# Nanobody designs against a HIT domain-containing protein

The target is a HIT domain-containing protein from Bacteria candidate phyla.

Target sequence: MSAIEECPFCHADERKIKENDLAFVILSNPRKMKGHFLVVPKRHVEKPWELIDREVKAIFSLVFFVQKKVSEKLSVGCDVRQNYRPFLKQGRVKVDHVHYHIMPRDFEDELYTKIEYKEAEMFAELTPEERGEMEKVLS

Starting nanobody, numbered sequentially rather than by an antibody scheme: EVQLVESGGGQVETGGSLRLSCQASGSISSIITTAWFRQRPGKEREFVATINFIFDRITYGSSVKGRFTISRDNAKSTVYLQMNSLKPEDTAVYYCYAKYNGKSSWGQGTQVTVSS

This is the structural model for those sequences.
């Protein structure tokens, strides 16, 4: 089986809730929380920087539409996240096909209390030397 | 538009109890979430408790979990905060918050003072 033939997002026709010319919306399954949507390009792309301009427009038209609906109808806030983690093997909870997670967020919700509650401990002050080094990376 | 009015604040001794009320009026059918926040003297406003009405989910801030209970009375369009085992560090102005239709409203606040 080719990567496309085994990709669950290349075979998602029955799952599509909303779509435009180049992208579609599904519910995540398995889901991380109630109201966990995905926005997915129709073309099989695994590196987000390989999306073409029309695809980026099509994707973010749906991302912002869903994020607005979630923020109005489901929860106080709403996160959008795209993960590029080539070090993880594809399986039920990691799909290589590019997708954008739309996740409803509330005050100290379950995602925060189970996972993110120590995130503040990860922050450190940025030094001038570190800033200079990182600026060279984008040159 | 949603208006929120808090009541039930006052003075109480350490170990005592109070119940705060937040009555909502206006476009109340559009409310998806209500919450309580507090601002302790010299501190920033901090989260206390919330109900999401869409998911039927209640969560509490770590400093109040097990001592405070959030609840609602749909007939009165009112959300309550039952505060038990009160401590001097619970002294604060308590604010009600509602999220509705992409907008947010805050109440005026009610003072809670816990004496030693």
């Amino acid at each position: 089986m080719s990567a496309i033939e085994e990709c669950p997002f290349c075979h998602a026709d029955e799952r599509k809730i909303k779509e435009n010319d180049l992208a579609f919306v599904i519910l995540s399954n398995p889901r991380k929380m109630k109201g966990h949507f995905l926005v997915v390009p129709k073309r099989h792309v695994e590196k987000p920087w390989e999306l073409i301009d029309r695809e980026v427009k099509a994707i973010f038209s749906l991302v912002f539409f869903v994020q607005k609906k979630v923020s109005e109808k489901l929860s106080v806030g709403c996160d959008v996240r795209q993960n590029y983690r080539p070090f993880l093997k594809q399986g039920r909870v990691k799909v290589d096909h590019v997708h954008y997670h739309i996740m409803p967020r509330d005050f100290e919700d379950e995602l925060y209390t189970k996972i993110e509650y120590k995130e503040a401990e990860m922050f450190a002050e940025l030094t001038p030397e570190e800033r200079g080094e990182m600026e060279k990376v984008l040159s | 538009e949603v208006q929120l009015v808090e009541s039930g604040g006052g003075q109480v001794e350490t170990g005592g109890s109070l119940r705060l009320s937040c009555q909502a009026s206006g476009s109340i059918s559009s409310i998806i979430t209500t919450a309580w926040f507090r601002q302790r003297p010299g501190k920033e406003r901090e989260f206390v408790a919330t109900i999401n009405f869409i998911f039927d989910r209640i969560t509490y801030g770590s400093s109040v979990k097990g001592r405070f209970t959030i609840s609602r009375d749909n007939a009165k369009s009112t959300v309550y905060l039952q505060m038990n085992s009160l401590k001097p560090e619970d002294t604060a102005v308590y604010y009600c918050y509602a999220k509705y239709n992409g907008k947010s409203s805050w109440g005026q606040g009610t003072q809670v003072t816990v004496s030693s």

All structures and outcomes here are computed by a structural model, so they are plausible but untested by experiment.

## Design 1: I32L, A35Y, T50G, F55P

Carrying I32L, A35Y, T50G and F55P, the modelled complex appears far less stable than the starting one, which remains the working design. Originally, the binder's I32 in CDR1 rests on target K73, L74 and S75. Its A35 and T50 meet target F107, and F55 in CDR2 covers target K34, L74 and P104. The variant has no reliable placement. Crowding by tyrosine and backbone strain from proline are possible causes, but no swap can be singled out.

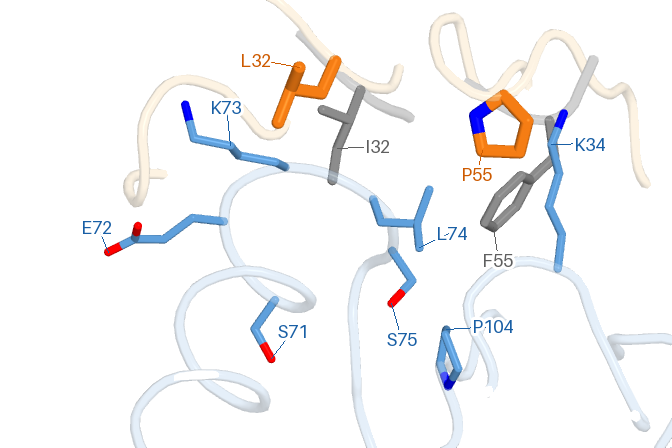
Binder swaps I32L and F55P near target K34, S71 to S75 and P104, with old side chains gray, new ones orange and target residues blue. In every panel, a dashed line is a polar contact in that particular model; only those that persist from model to model count as bonds in the text.

## Design 2: I32R, K99R

With I32R and K99R, the binder is predicted to bind far more weakly than the working design. The binder's K99, in CDR3, normally hydrogen-bonds to the backbone of target S71 and V76 and lies against V76. The model cannot settle this variant on the target. Long, charged arginines may fit poorly here, especially with position 32 beside target K73.

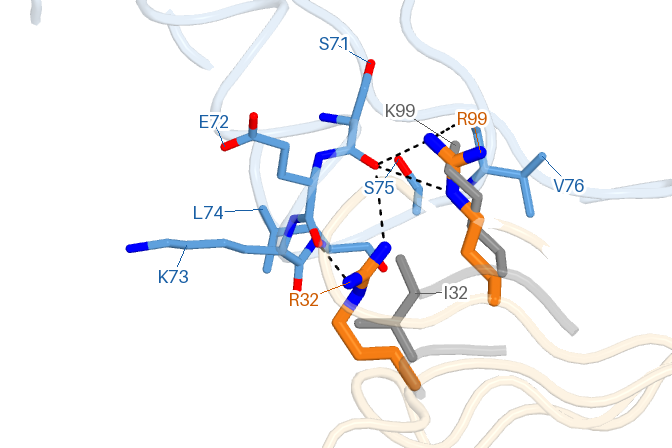
Binder swaps I32R and K99R beside target S71 to V76.

## Design 3: T33I, F55T

Under T33I and F55T, the predicted interface is about as strong as before, and neither swap is kept. Binder I33 retains threonine's contact with target V76 and adds S75. Binder T55 gives up target L74 and P104 but stays against K34, hydrogen-bonding to it through its own backbone. Binder R57 also gains contact with target D109. These gains may offset the lost aromatic surface.

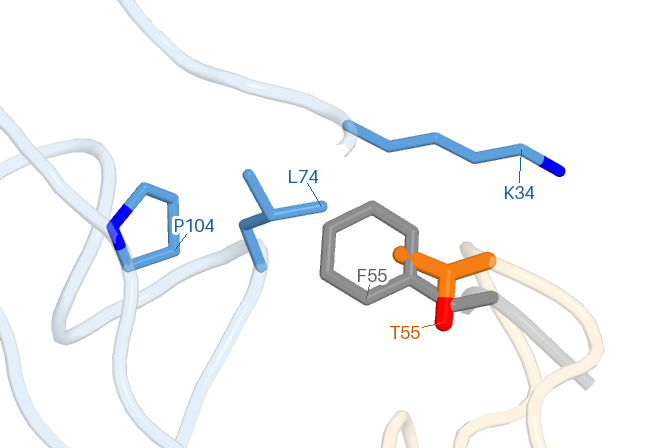
Binder swap F55T with target K34, L74 and P104.

## Design 4: I32V, K99H

Introduced into the binder, I32V and K99H improve the predicted affinity, and this becomes the working design. Binder V32 still reaches target K73, L74 and S75 with a smaller side chain. Binder H99 keeps the contact with target V76 and the backbone hydrogen bond to S71, while its other backbone partner shifts from V76 to S75. Histidine is more rigid than lysine and usually neutral, which may make it cheaper to bury, though either swap could account for the gain.

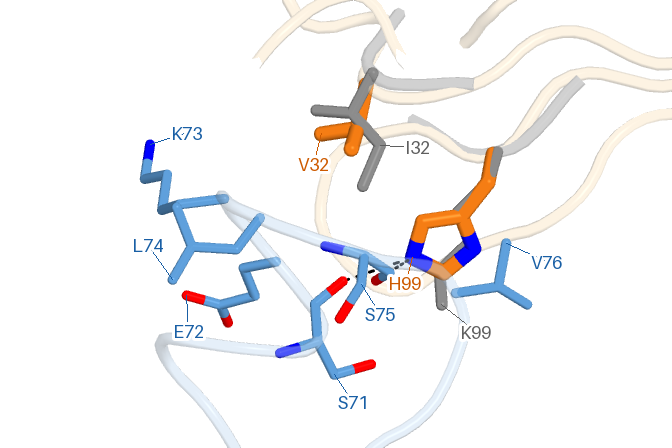
Binder swaps I32V and K99H along target S71 to V76.

## Design 5: T33V

Owing to T33V, the modelled complex strengthens, and the swap joins the working design. Binder position 33 touches target V76 both before and after, while binder V32 loses contact with target S75. Valine has nearly the shape of threonine, with a methyl replacing the hydroxyl. The benefit therefore probably comes from a better nonpolar match to target V76 at the same size.

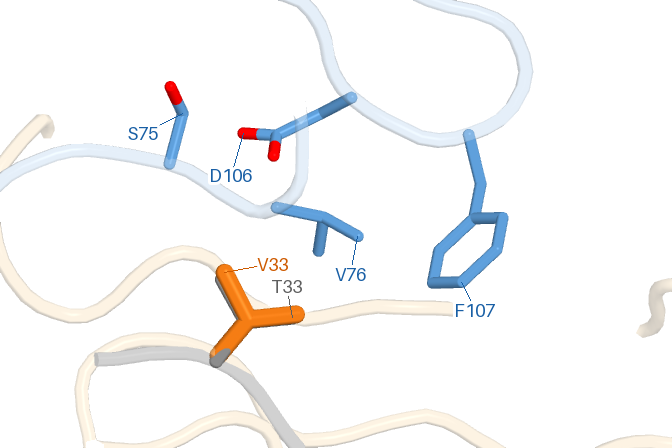
Binder swap T33V among target S75, V76, D106 and F107.

## Design 6: F55H

Carrying F55H, the modelled complex appears less stable than the working design. Binder H55 stays against target K34 but loses L74 and P104. The smaller, more polar ring seems to cover that nonpolar patch poorly. Threonine loses the same contacts in design 3 with no net cost, but there a second swap and new contacts may compensate.

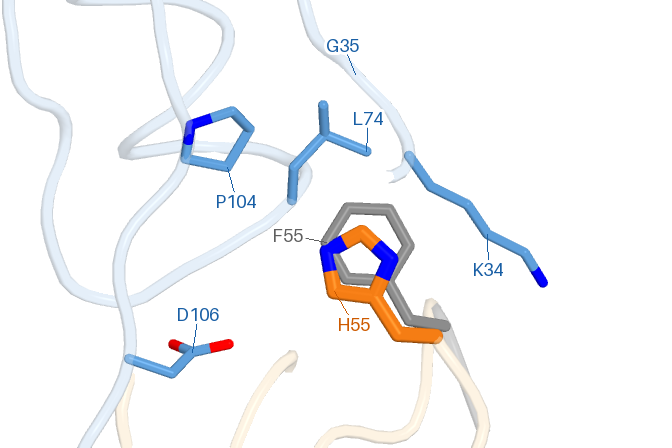
Binder swap F55H with target K34, G35, L74, P104 and D106.

## Design 7: F55Y, Y97L

With F55Y and Y97L, predicted binding is weaker than that of the working design. Binder Y55 hydrogen-bonds to the backbone of target K34 but leaves L74 and P104. In CDR3, L97 still meets target F107, now without an aromatic ring. Binder V33 gains contact with F107 too, and binder G102 forms a backbone hydrogen bond with target S71. These additions apparently fail to repay the lost nonpolar contact at 55, the lost ring at 97, or both.

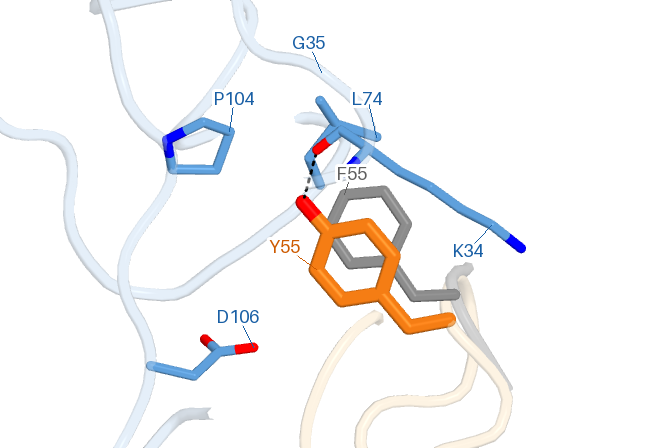
Binder swap F55Y with target K34, G35, L74, P104 and D106.

## Design 8: V33Y, T50I

Under V33Y and T50I, the predicted interface becomes far weaker. In the working design, binder V33 sits against target V76 and binder T50 against target F107. Both replacements are larger, and the model finds no convincing binding arrangement. Overcrowding is a reasonable guess, particularly for tyrosine, but the swaps cannot be separated.

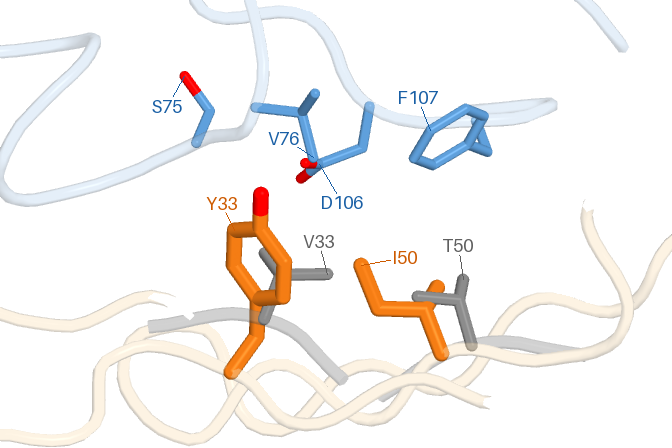
Binder swaps V33Y and T50I near target S75, V76, D106 and F107.

## Design 9: Y97W, G102K

Introduced together, Y97W and G102K lower the predicted affinity. Binder W97 keeps target F107 and extends to V76, but binder A35 loses F107. Where glycine only grazes target S71 and E72, binder K102 lies against target K68 and E72, forming a salt bridge with E72 while approaching the like charge of K68. The larger ring may disturb the fit around F107, or repulsion may undercut the salt bridge.

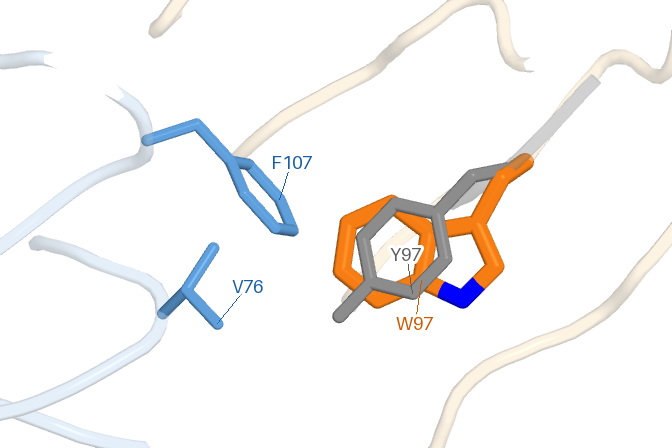
Binder swap Y97W with target V76 and F107.

## Design 10: V33I, I54M, Y97R, G102N

Owing to V33I, I54M, Y97R and G102N, the modelled complex weakens greatly. The swaps alter the binder's contacts with target V76 (from V33), L74 (from I54) and F107 (from Y97), along with the fringe near S71 and E72. No dependable bound structure emerges. Putting a charged arginine into the largely nonpolar surroundings of F107 is one suspect among several.

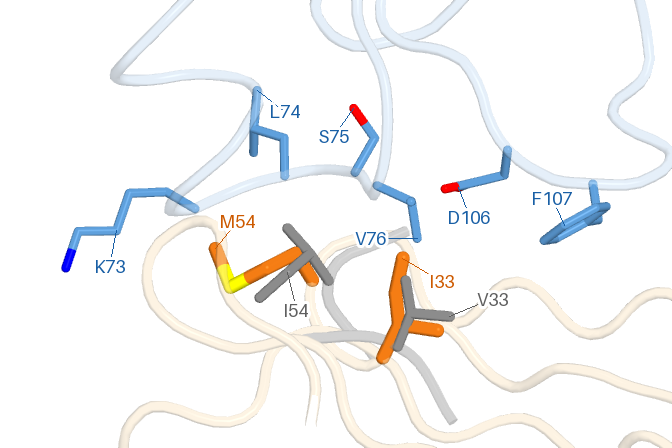
Binder swaps V33I and I54M near target K73 to V76, D106 and F107.

## Design 11: V32A, V33I

Carrying V32A and V33I, the modelled complex appears far less stable than the working design. Binder A32 keeps target L74 but no longer reaches K73, while I33 adds target S75 to the V76 contact. Elsewhere, binder A35 loses target F107, and binder H99 loses its hydrogen bond to the target's S75 backbone. Shrinking one residue while enlarging its neighbor may shift how CDR1 sits. Isoleucine at 33 is tolerated in design 3, so its effect may depend on the surrounding residues.

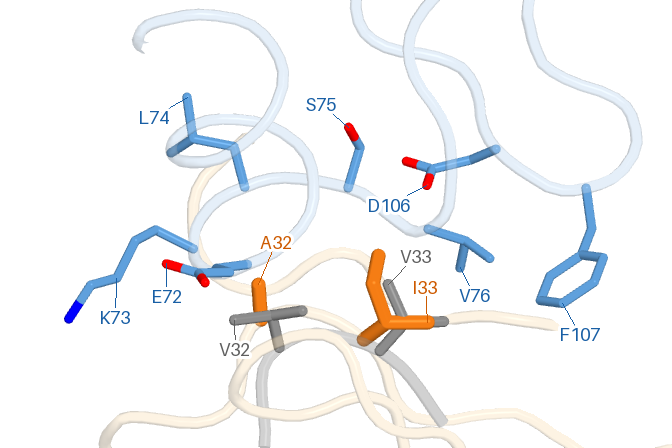
Binder swaps V32A and V33I with target E72 to V76, D106 and F107.

## Design 12: A35M, T50L, N52L, N101G

With A35M, T50L, N52L and N101G, the binder is expected to bind far more weakly than the working design. Binder N52 normally hydrogen-bonds to target D106 and the backbone of L74, which a leucine side chain cannot do. The swaps at 35 and 50 add bulk beside target F107, and N101G removes a side chain only lightly engaged with target E72 and K73. The resulting placement is too uncertain to interpret, though lost hydrogen bonds and crowding could both contribute.

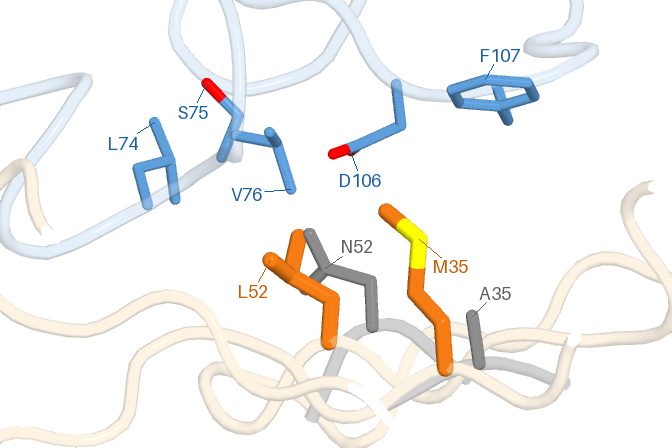
Binder swaps N52L and A35M near target L74, S75, V76, D106 and F107.

## Design 13: R57H

Under R57H, the predicted interface is essentially neither stronger nor weaker, and the working design keeps R57. That CDR2 arginine forms a salt bridge with target D106, whereas histidine merely brushes target E110. The bridge thus seems to contribute little, perhaps because pairing charges costs nearly as much in lost hydration as it returns.

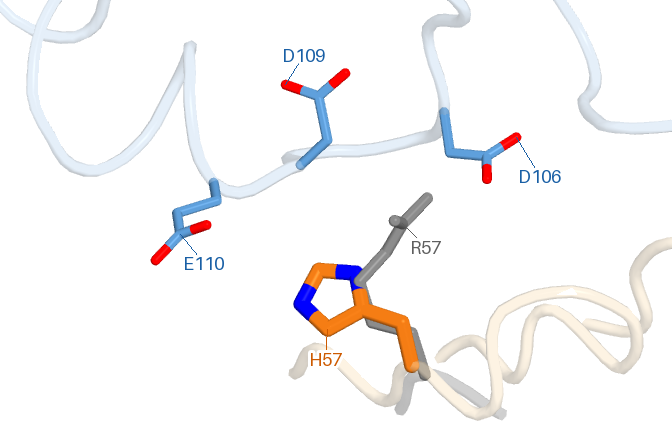
Binder swap R57H with target D106, D109 and E110.

## Design 14: I28V, S30L, R57T, T59F

Introduced into the binder, I28V, S30L, R57T and T59F improve the predicted affinity, and all enter the working design. Binder positions 28 and 30 make no lasting target contact before or after, and T57 gives up the salt bridge to target D106. Binder F59 trades threonine's hydrogen bond to the target's F107 backbone for broad contact with E108, D109 and E110.

Binder F55 also gains contact with target G35 and a hydrogen bond from its own backbone to target K34. Binder N101 forms a backbone-to-backbone hydrogen bond with target E72. The new ring lying along the acidic stretch is a plausible source of the gain, but no swap is isolated.

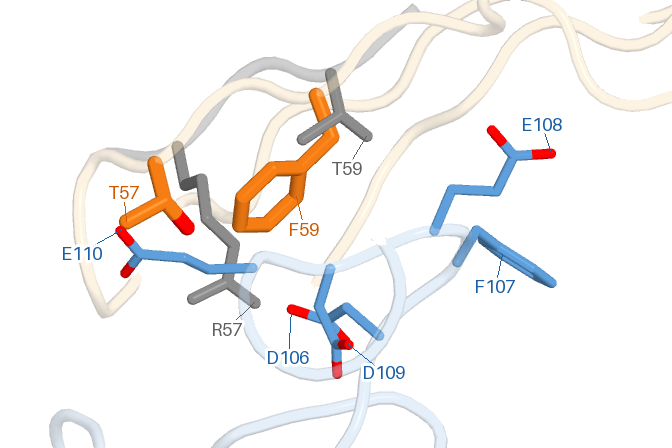
Binder swaps T59F and R57T along target D106 to E110.

## Design 15: V32Q, N52T

Owing to V32Q and N52T, the modelled complex weakens sharply, and the binder has no well-defined position. Glutamine puts a longer, polar side chain where binder V32 meets target K73 and L74. Threonine may be too short to reproduce the hydrogen bonds from binder N52 to target D106 and the L74 backbone. Either change could be responsible.

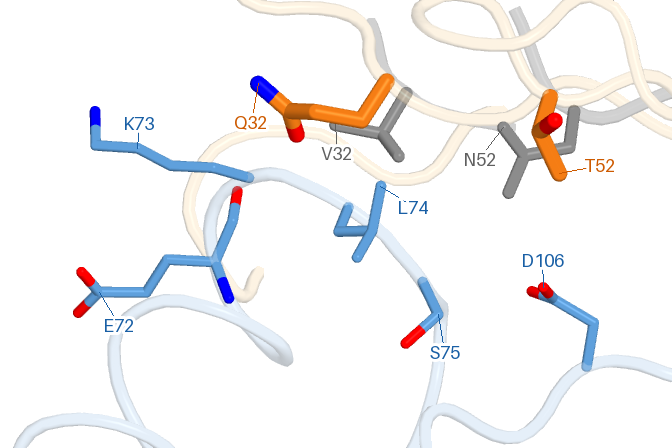
Binder swaps V32Q and N52T near target E72 to S75 and D106.

## Design 16: F55E

Carrying F55E, the modelled complex appears far less stable than the working design. Binder E55 keeps the hydrogen bond from its backbone to target K34 and still touches K34 and L74. However, it loses G35 and P104 and brings a negative charge close to target D106. Binder N101 also loses its backbone bond with target E72. Repulsion and reduced nonpolar coverage probably combine, despite the nearby lysine.

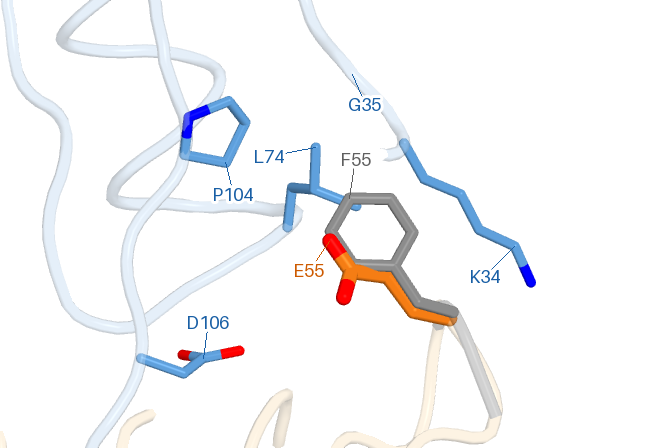
Binder swap F55E with target K34, G35, L74, P104 and D106.

## The final design

Design 14 is the best overall, carrying I28V, S30L, I32V, T33V, R57T, T59F and K99H. Its interface is modelled with confidence, and its predicted binding is far better than that of the starting nanobody.

Final sequence: EVQLVESGGGQVETGGSLRLSCQASGSVSLIVVTAWFRQRPGKEREFVATINFIFDTIFYGSSVKGRFTISRDNAKSTVYLQMNSLKPEDTAVYYCYAHYNGKSSWGQGTQVTVSS

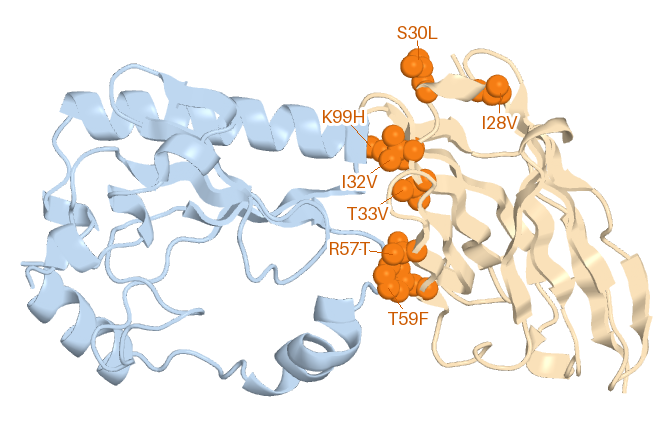
The whole final complex, with the target pale blue, the binder pale orange and side chains that differ from the start as orange spheres.

## What the predictions favor

The predictions favor a binder that encloses target F107 with aromatic residues (F37, F47 and Y97) and small ones (A35 and T50). Every design that alters this group fares worse, although each includes more than one swap.

Along target S71 to V76, they favor compact nonpolar side chains at binder positions 32, 33 and 54, with the clearest evidence for valine at 33. Hydrogen bonds complete this region: binder H99 reaches the backbone of target S71 and S75, binder N52 links target L74 and D106, and binder N101 engages target E72 and K73.

Phenylalanine is preferred at binder position 55, covering target K34, G35, L74 and P104. Another at 59, along target E108 to E110, belongs to the best combination, while the salt bridge from binder position 57 appears dispensable.

The predictions argue against histidine and especially glutamate at binder position 55. Less directly, they discourage extra bulk around target F107, long polar or charged side chains at binder position 32, and replacing binder N52.